User: The target is the ribonuclease P protein component from the Microgenomates group.

Target sequence: MLPSDRTLKATEYDKVKKLGKVYQSNSFQLLINDRKDKNLTKFGFIISNNVDKLAVHRNRVKRAMRESARQTMFSIPNGMDMIFIAKQNIVKMTTDEIMKEMKEYLLNTRFN

Starting minibinder sequence: MTKAEKIAALRAIMARYEELFKKMPALIANADGETRERLEEIHKEMSQAYFAIYDLVEKLQDELDAEQ

The two are predicted to dock like this:
């Protein structure tokens, strides 16, 4: 479970959308706002109904993304707000495939 | 244009933005000084425009689904 001090609150999403920069991966987009402070990096997740109409499917994707963030959070520099936004093709991927892509992205990307 | 046609056109524009976003990290990494700062601001402006389109597409798609 992702800790609450690492989770973006719903009220924080609009600020990240307004200030952040978009980066691309195969199955998701990543929106990053560099707060330019030393506070913990926080994570958010958007899986639109238009990606998949069934809540059980969207919840599987959200859980995979949250667990990937939890497993990598100590390897990521502080000071950022990150929103992972699912792409349409993510629903065809297994949980393991989603987590592998996301963890490789987070561990191999320079954030500066 | 029908609502479905507007959605398709906006999604096509978003797809073009997504291709440009793939190039931005390398362009910024290979730039310095004032050029790098301008490219970082351009990246931010592109991201703002992209999410304005993203939000509009989400709204139009929800409206279309409700009509059916």
């Amino acid at each position: 479970m992702l800790p609450s001090d690492r989770t973006l609150k719903a009220t924080e999403y609009d600020k990240v959308k307004k200030l952040g920069k978009v980066y691309q991966s195969n199955s998701f987009q990543l929106l990053i706002n560099d707060r330019k402070d030393k506070n913990l990096t926080k994570f958010g997740f958007i899986i639109s109904n238009n990606v998949d109409k069934l809540a059980v499917h969207r919840n599987r994707v959200k859980r995979a993304m949250r667990e990937s963030a939890r497993q990598t959070m100590f390897s990521i520099p502080n000071g950022m707000d990150m929103i992972f936004i699912a792409k349409q093709n993510i629903v065809k991927m297994t949980t393991d495939e989603i987590m592998k892509e996301m963890k490789e992205y987070l561990l191999n990307t320079r954030f500066n | 244009m029908t609502k479905a046609e507007k959605i398709a056109a906006l999604r096509a524009i978003m797809a073009r933005y997504e291709e440009l976003f793939k190039k931005m990290p390398a362009l910024i990494a290979n730039a310095d000084g004032e050029t790098r700062e301008r490219l970082e601001e351009i990246h931010k402006e592109m991201s703002q425009a992209y999410f304005a389109i993203y939000d509009l597409v989400e709204k139009l798609q929800d409206e279309l689904d409700a009509e059916q």

Model: All structures and binding effects discussed here are inferred by computation, not observed in experiments.

User: Round 1 makes the binder substitutions Arg11→Asn and Phe51→Ile. Arg11, in helix 1, has no steady target contact, while Phe51, in helix 2, rests against target Val22, Leu31 and Ile85. What happens?

Model: Predicted affinity rises, and this becomes the incumbent, the design that further substitutions build on. The binder shifts: Ile51 keeps the contact with target Ile85, and Asn11 hydrogen-bonds to target Asn50 and, through backbone, Gln88. A smaller residue at 51 may let the binder settle differently, but either substitution could be responsible.

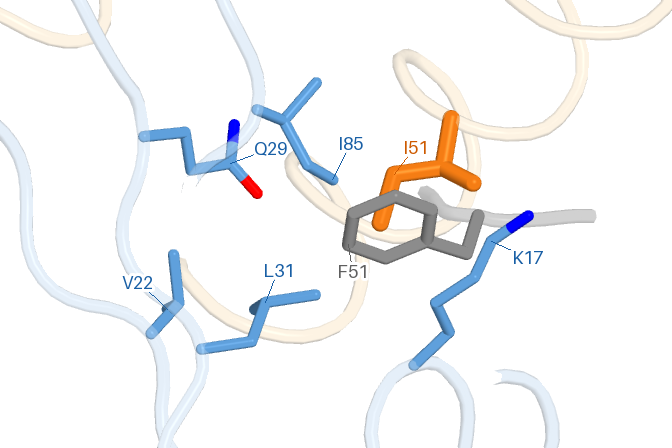
Phe51→Ile, with the old side chain gray, the new one orange, and target Lys17, Val22, Gln29, Leu31 and Ile85 blue. Dashes in these pictures mark polar contacts in a single prediction; a bond that most other predictions lack is treated as absent in the text.

User: Round 2 tries Lys22→Arg in helix 1 and Tyr54→Glu in helix 2. Lys22 grazes target Asn26. Tyr54 lies against target Ile46, Ser48, Val51 and Ile85 and hydrogen-bonds to the backbone of Ser48 and Ala86. How does it fare?

Model: Predicted affinity falls sharply, so the incumbent stays. The variant cannot be placed reliably, leaving its contacts unknown. Trading a ring for a charge on a largely hydrophobic patch is a plausible cause, though Arg22 may contribute.

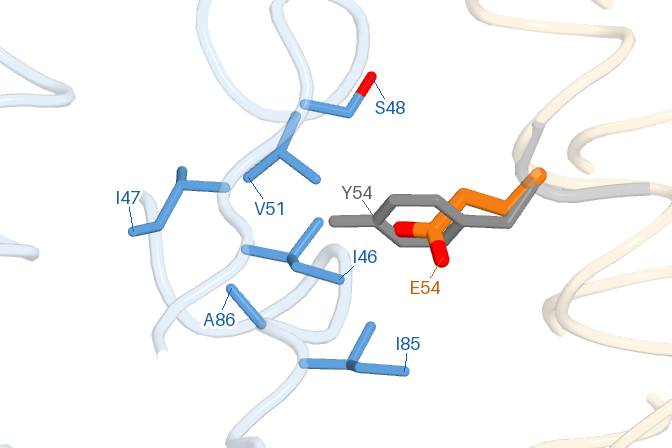
Tyr54→Glu laid onto the earlier pose, near target Ile46, Ser48, Val51 and Ile85.

User: Round 3 pairs Tyr54→Asp, at that same patch, with His43→Trp. His43, in helix 2, touches target Val22 and hydrogen-bonds to Gln24. What is predicted?

Model: This is expected to be a much weaker binder and is dropped. Again no dependable pose emerges. Aspartate probably suits the patch as poorly as glutamate, although the bulky tryptophan could also interfere.

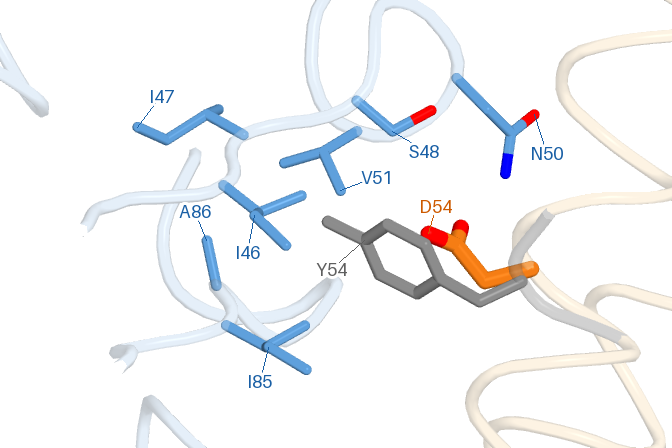
Tyr54→Asp laid onto the earlier pose, near target Ile46, Ser48, Asn50, Val51 and Ile85.

User: Round 4 makes Tyr54→Phe alone, removing the hydroxyl from the residue that bonds to the target backbone at Ser48 and Ala86. What follows?

Model: Predicted affinity increases, and Phe54 joins the incumbent. It sits against target Ile85 as the pose shifts again. Binder Glu18 now meets target Gln24 and Gln29, and binder Phe21 regains target Val22, while binder Asn11 loses target Asn50. The patch seems to favor a nonpolar ring, and having no hydroxyl to satisfy may free the binder to fit better elsewhere.

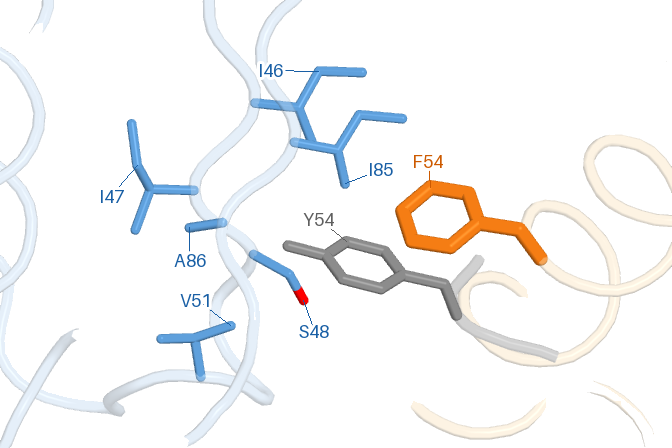
Tyr54→Phe beside target Ile46, Ser48, Val51, Ile85 and Ala86.

User: Round 5 brings Glu58→Tyr and Gln61→Leu, further along helix 2. Glu58 hydrogen-bonds to target Ser48 and Asn50, and Gln61 leans on that asparagine. What is the effect?

Model: The pair is expected to hurt badly and is discarded. Tyr58 touches the same target residues without the hydrogen bonds, and Leu61 hardly reaches target Asn50. This polar loop probably prefers hydrogen-bonding partners to hydrophobic bulk, though the two effects cannot be separated.

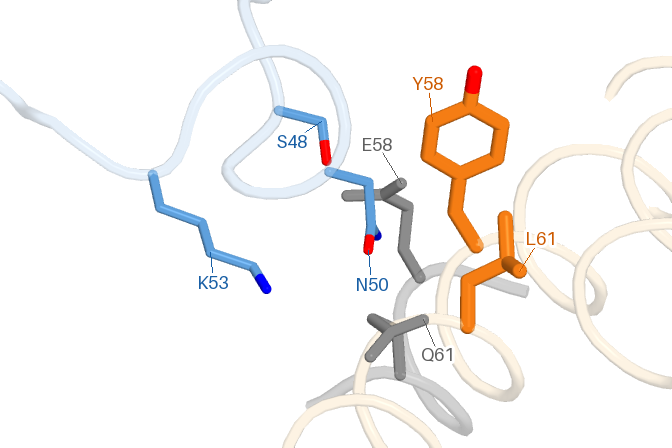
Glu58→Tyr and Gln61→Leu with target Ser48, Asn50 and Lys53.

User: Round 6 is Glu18→Gly, in helix 1. Glu18 contacts target Gln24 and hydrogen-bonds to Gln29. How does that compare?

Model: Predicted affinity is about the same, and the incumbent keeps Glu18. Glycine only brushes target Gln24. The glutamate's contacts apparently bring little net benefit, perhaps because water serves these polar groups about as well.

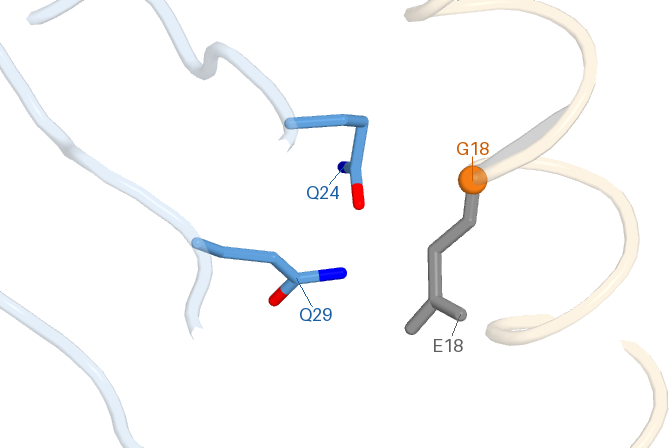
Glu18→Gly with target Gln24 and Gln29.

User: Round 7 changes helix 2 with Lys44→Gln and Ser47→Trp. Lys44 lies along target Leu19 and Lys21. Ser47 sits against target Lys21 and Val22, hydrogen-bonding to the valine's backbone. What results?

Model: Predicted affinity decreases steeply, and neither is kept. Gln44 bonds to the backbone of target Gly20 and Val22, and Trp47 reaches target Val22, Gln29, Leu31 and Ile85. However, the binder moves, and its Glu18 and Phe21 lose their previous partners. The tryptophan may be too large for this close approach, gaining contacts at the expense of the overall fit.

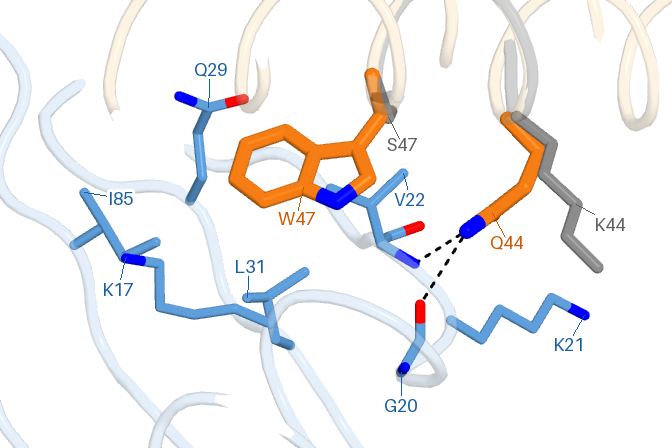
Ser47→Trp and Lys44→Gln, with the old binder laid onto the new pose, near target Gly20, Lys21, Val22, Gln29, Leu31 and Ile85.

User: Round 8 combines Glu18→Leu, facing target Gln24 and Gln29, with Glu40→Tyr. Glu40, in helix 2, forms a salt bridge with target Lys21. What do they do?

Model: The variant is expected to be a far weaker binder, so the incumbent stands. Leu18 still meets target Gln24, but Tyr40 scarcely touches target Lys21, and binder Lys44 loses its packing. Since position 18 tolerates glycine, the lost salt bridge is the likelier cause, though leucine may carry its own cost.

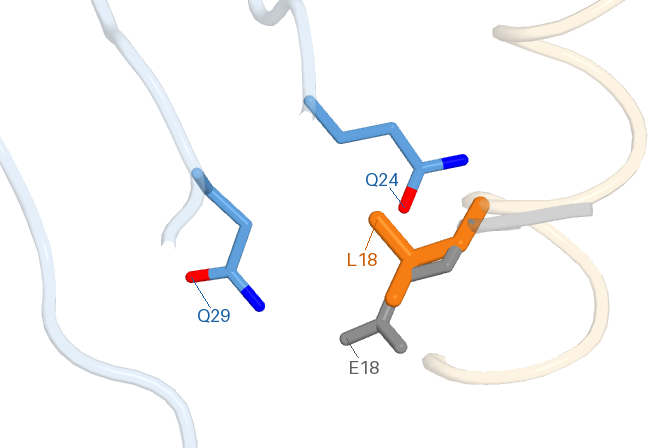
Glu18→Leu with target Gln24 and Gln29.

User: Round 9 tries Glu18→His, by the same glutamines, and His43→Leu. In the current pose, His43 rests on target Lys21 and Tyr23 and hydrogen-bonds to the backbone of Val22. What happens?

Model: Predicted affinity falls a long way, and both are set aside. His18 preserves the glutamine contacts and adds target Lys87, whereas Leu43 retains only target Lys21. That suggests the loss comes from the missing backbone bond and ring packing at 43.

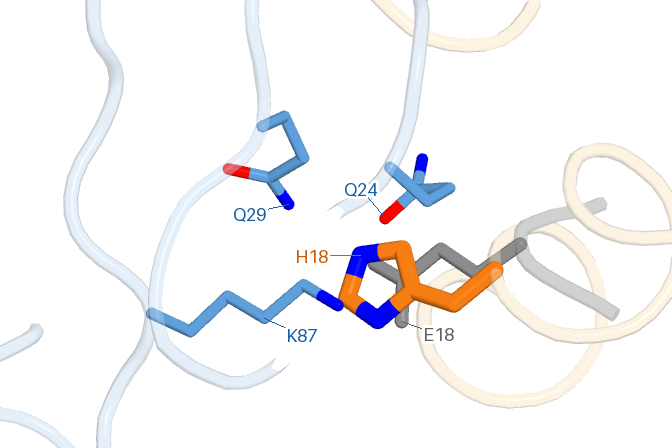
Glu18→His with target Gln24, Gln29 and Lys87.

User: Round 10 makes Met14→Gln in helix 1 and Leu56→Glu in helix 2. Neither original residue steadily touches the target. What is the outcome?

Model: Together they are expected to help, and both enter the incumbent. The new residues make no steady target contact either, so the contacts do not explain the gain.

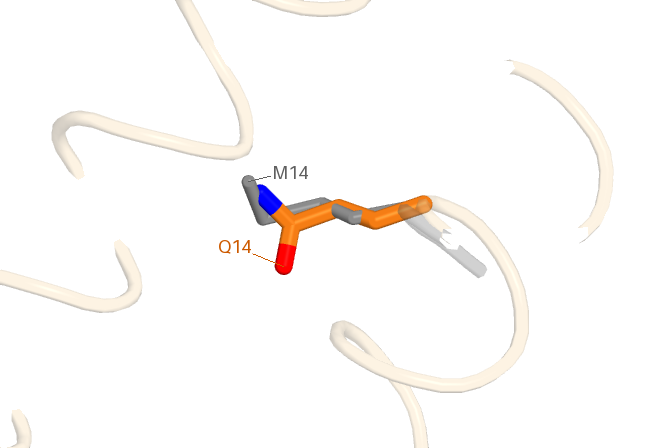
Met14→Gln, with no target residue close enough to draw.

User: Round 11 applies Glu18→Gly to this incumbent, where Glu18 still touches target Gln24 and bonds to Gln29. How does it do here?

Model: Predicted affinity is essentially unchanged, so Glu18 remains. Gly18 only skims those glutamines, and binder Phe21 loses target Gln24. The glutamate again looks dispensable.

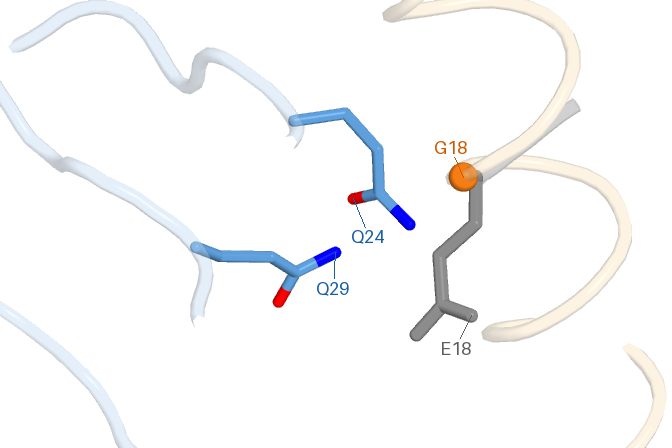
Glu18→Gly beside target Gln24 and Gln29.

User: Round 12 pairs Glu19→Lys with Glu40→Asp. Glu19, in helix 1, has no lasting target contact, and Glu40 pairs with target Lys21. What is predicted?

Model: Predicted affinity holds roughly level, and the incumbent is retained. Lys19 finds no steady partner, while Asp40 maintains the salt bridge. Charge seems to matter more than length at 40.

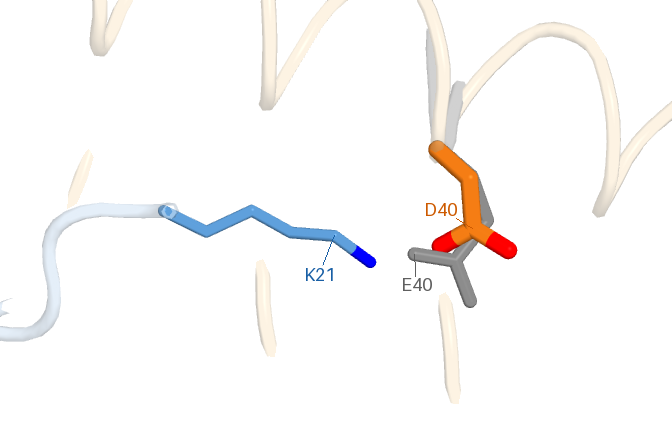
Glu40→Asp with target Lys21.

User: Round 13 combines Glu40→Asp, at that salt bridge, with His43→Phe. His43 still contacts target Lys21, Tyr23 and the Val22 backbone. What follows?

Model: Predicted affinity decreases greatly, and the variant is dropped. Asp40 keeps the bridge, and Phe43 lies against target Lys21, Val22 and Tyr23, but its ring cannot form the backbone hydrogen bond. Since Asp40 appears tolerated in round 12, that missing bond is the likely cause, as with Leu43.

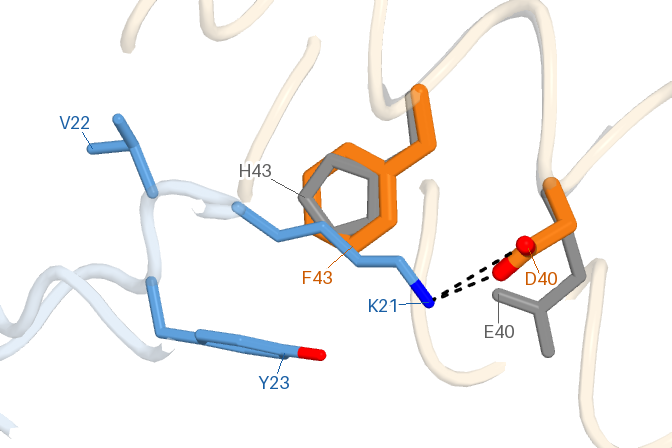
His43→Phe and Glu40→Asp with target Lys21, Val22 and Tyr23.

User: Round 14 brings Phe21→Glu and Glu40→Asn. Phe21, in helix 1, covers target Val22 and Gln24, and Glu40 bridges to target Lys21. How does it fare?

Model: These substitutions are expected to hurt severely and are not carried forward. Glu21 keeps the same neighbors and bonds to the backbone of target Gln24, while Asn40 offers target Lys21 a neutral hydrogen bond. Putting a charge against valine, losing the ion pair, or both could account for it.

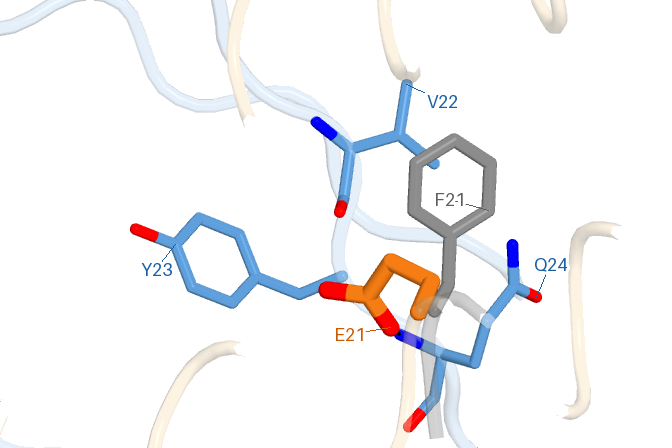
Phe21→Glu with target Val22, Tyr23 and Gln24.

User: Round 15 is Asp62→Glu, in helix 2, where Asp62 just brushes target Asn50. What is the effect?

Model: Predicted affinity hardly moves, and Asp62 stays. Glu62 has no steady target contact, consistent with a peripheral position where either acid serves.

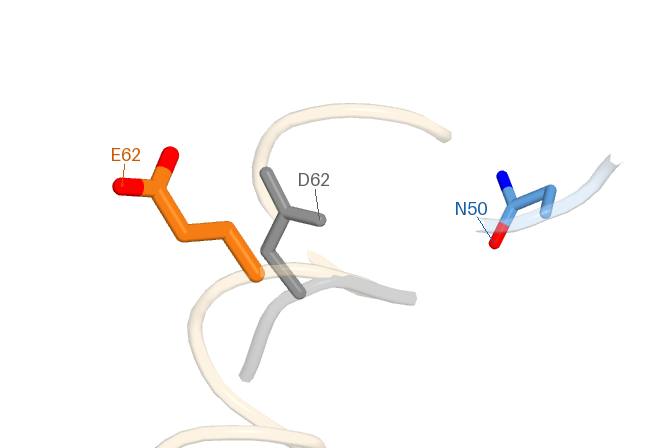
Asp62→Glu with target Asn50.

User: Round 16 is Lys23→Leu, at a helix 1 position with no persistent target contact. What happens?

Model: The design is expected to be a much weaker binder, so Lys23 is kept. Leu23 does not steadily touch the target either, and the contacts leave this loss unexplained.

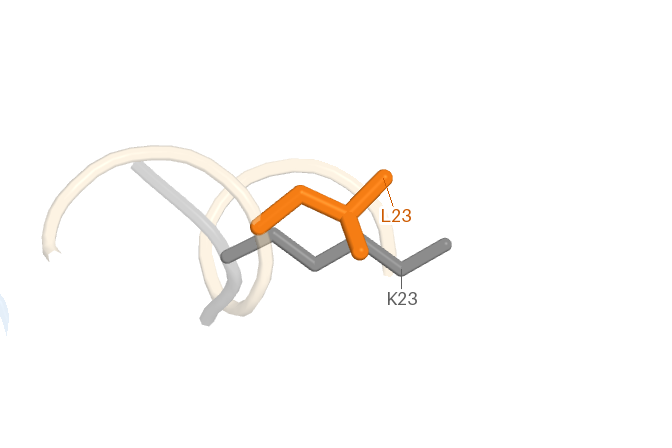
Lys23→Leu, with the old binder laid onto the new pose and no target residue near enough to draw.

User: Round 17 joins Ala15→Glu with Glu18→Gly in helix 1. Ala15 has no steady partner, and Glu18 contacts target Gln24 and Gln29. What results?

Model: Predicted affinity rises, and both are adopted. Glu15 grazes target Lys87, and Gly18 barely reaches the glutamines. Binder Asn11 regains its bond to target Asn50, and binder Phe54 adds target Lys17 and Ile46, although binder Phe21, Gln48 and Tyr50 give up some contact. Gly18 alone is neutral in round 11, so the gain probably depends on Glu15, alone or with glycine, perhaps through attraction to target Lys87.

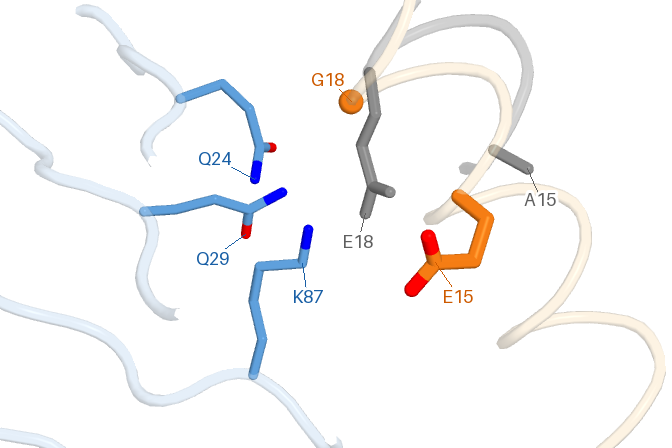
Glu18→Gly and Ala15→Glu with target Gln24, Gln29 and Lys87.

User: Which design is best overall, and what does this target want from a binder?

Model: The round 17 incumbent is best. It carries Arg11→Asn, Met14→Gln, Ala15→Glu, Glu18→Gly, Phe51→Ile, Tyr54→Phe and Leu56→Glu. It is expected to be a far stronger binder than the starting design, and its interface is predicted with confidence.

Final sequence: MTKAEKIAALNAIQERYGELFKKMPALIANADGETRERLEEIHKEMSQAYIAIFDEVEKLQDELDAEQ

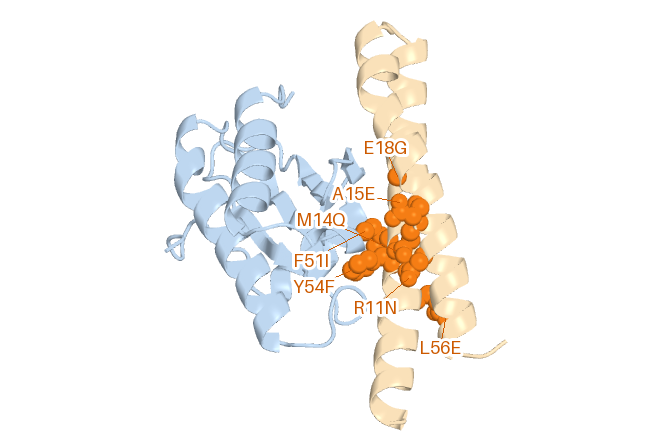
The whole final complex, with the target pale blue, the binder pale orange and side chains that differ from the start as orange spheres.

The predictions favor an interface carried mainly by helix 2. Along the target strand from Lys21 to Tyr23, they favor an acid at binder position 40 to pair with the lysine, and histidine at 43 and a small serine at 47 to hydrogen-bond to the Val22 backbone. Binder Phe21 adds nonpolar cover from helix 1.

In the middle, they favor hydrophobic residues: binder Ile51 against target Lys17 and Val22, and binder Phe54 against target Lys17, Ile46 and Ile85. At the target loop from Ser48 to Lys53, they favor polar partners, supplied by binder Asn11, Glu58, Gln61 and Asp65. Binder position 18 can do without a side chain.

The predictions argue against an acid at binder position 54 or 21, losing the charge at 40, hydrophobic replacements at 43, bulk at 47, greasier residues at 58 and 61, and leucine at 23. Most of these lessons rest on paired substitutions, so they are less certain than the predicted preferences for phenylalanine over tyrosine at 54 and lysine over leucine at 23.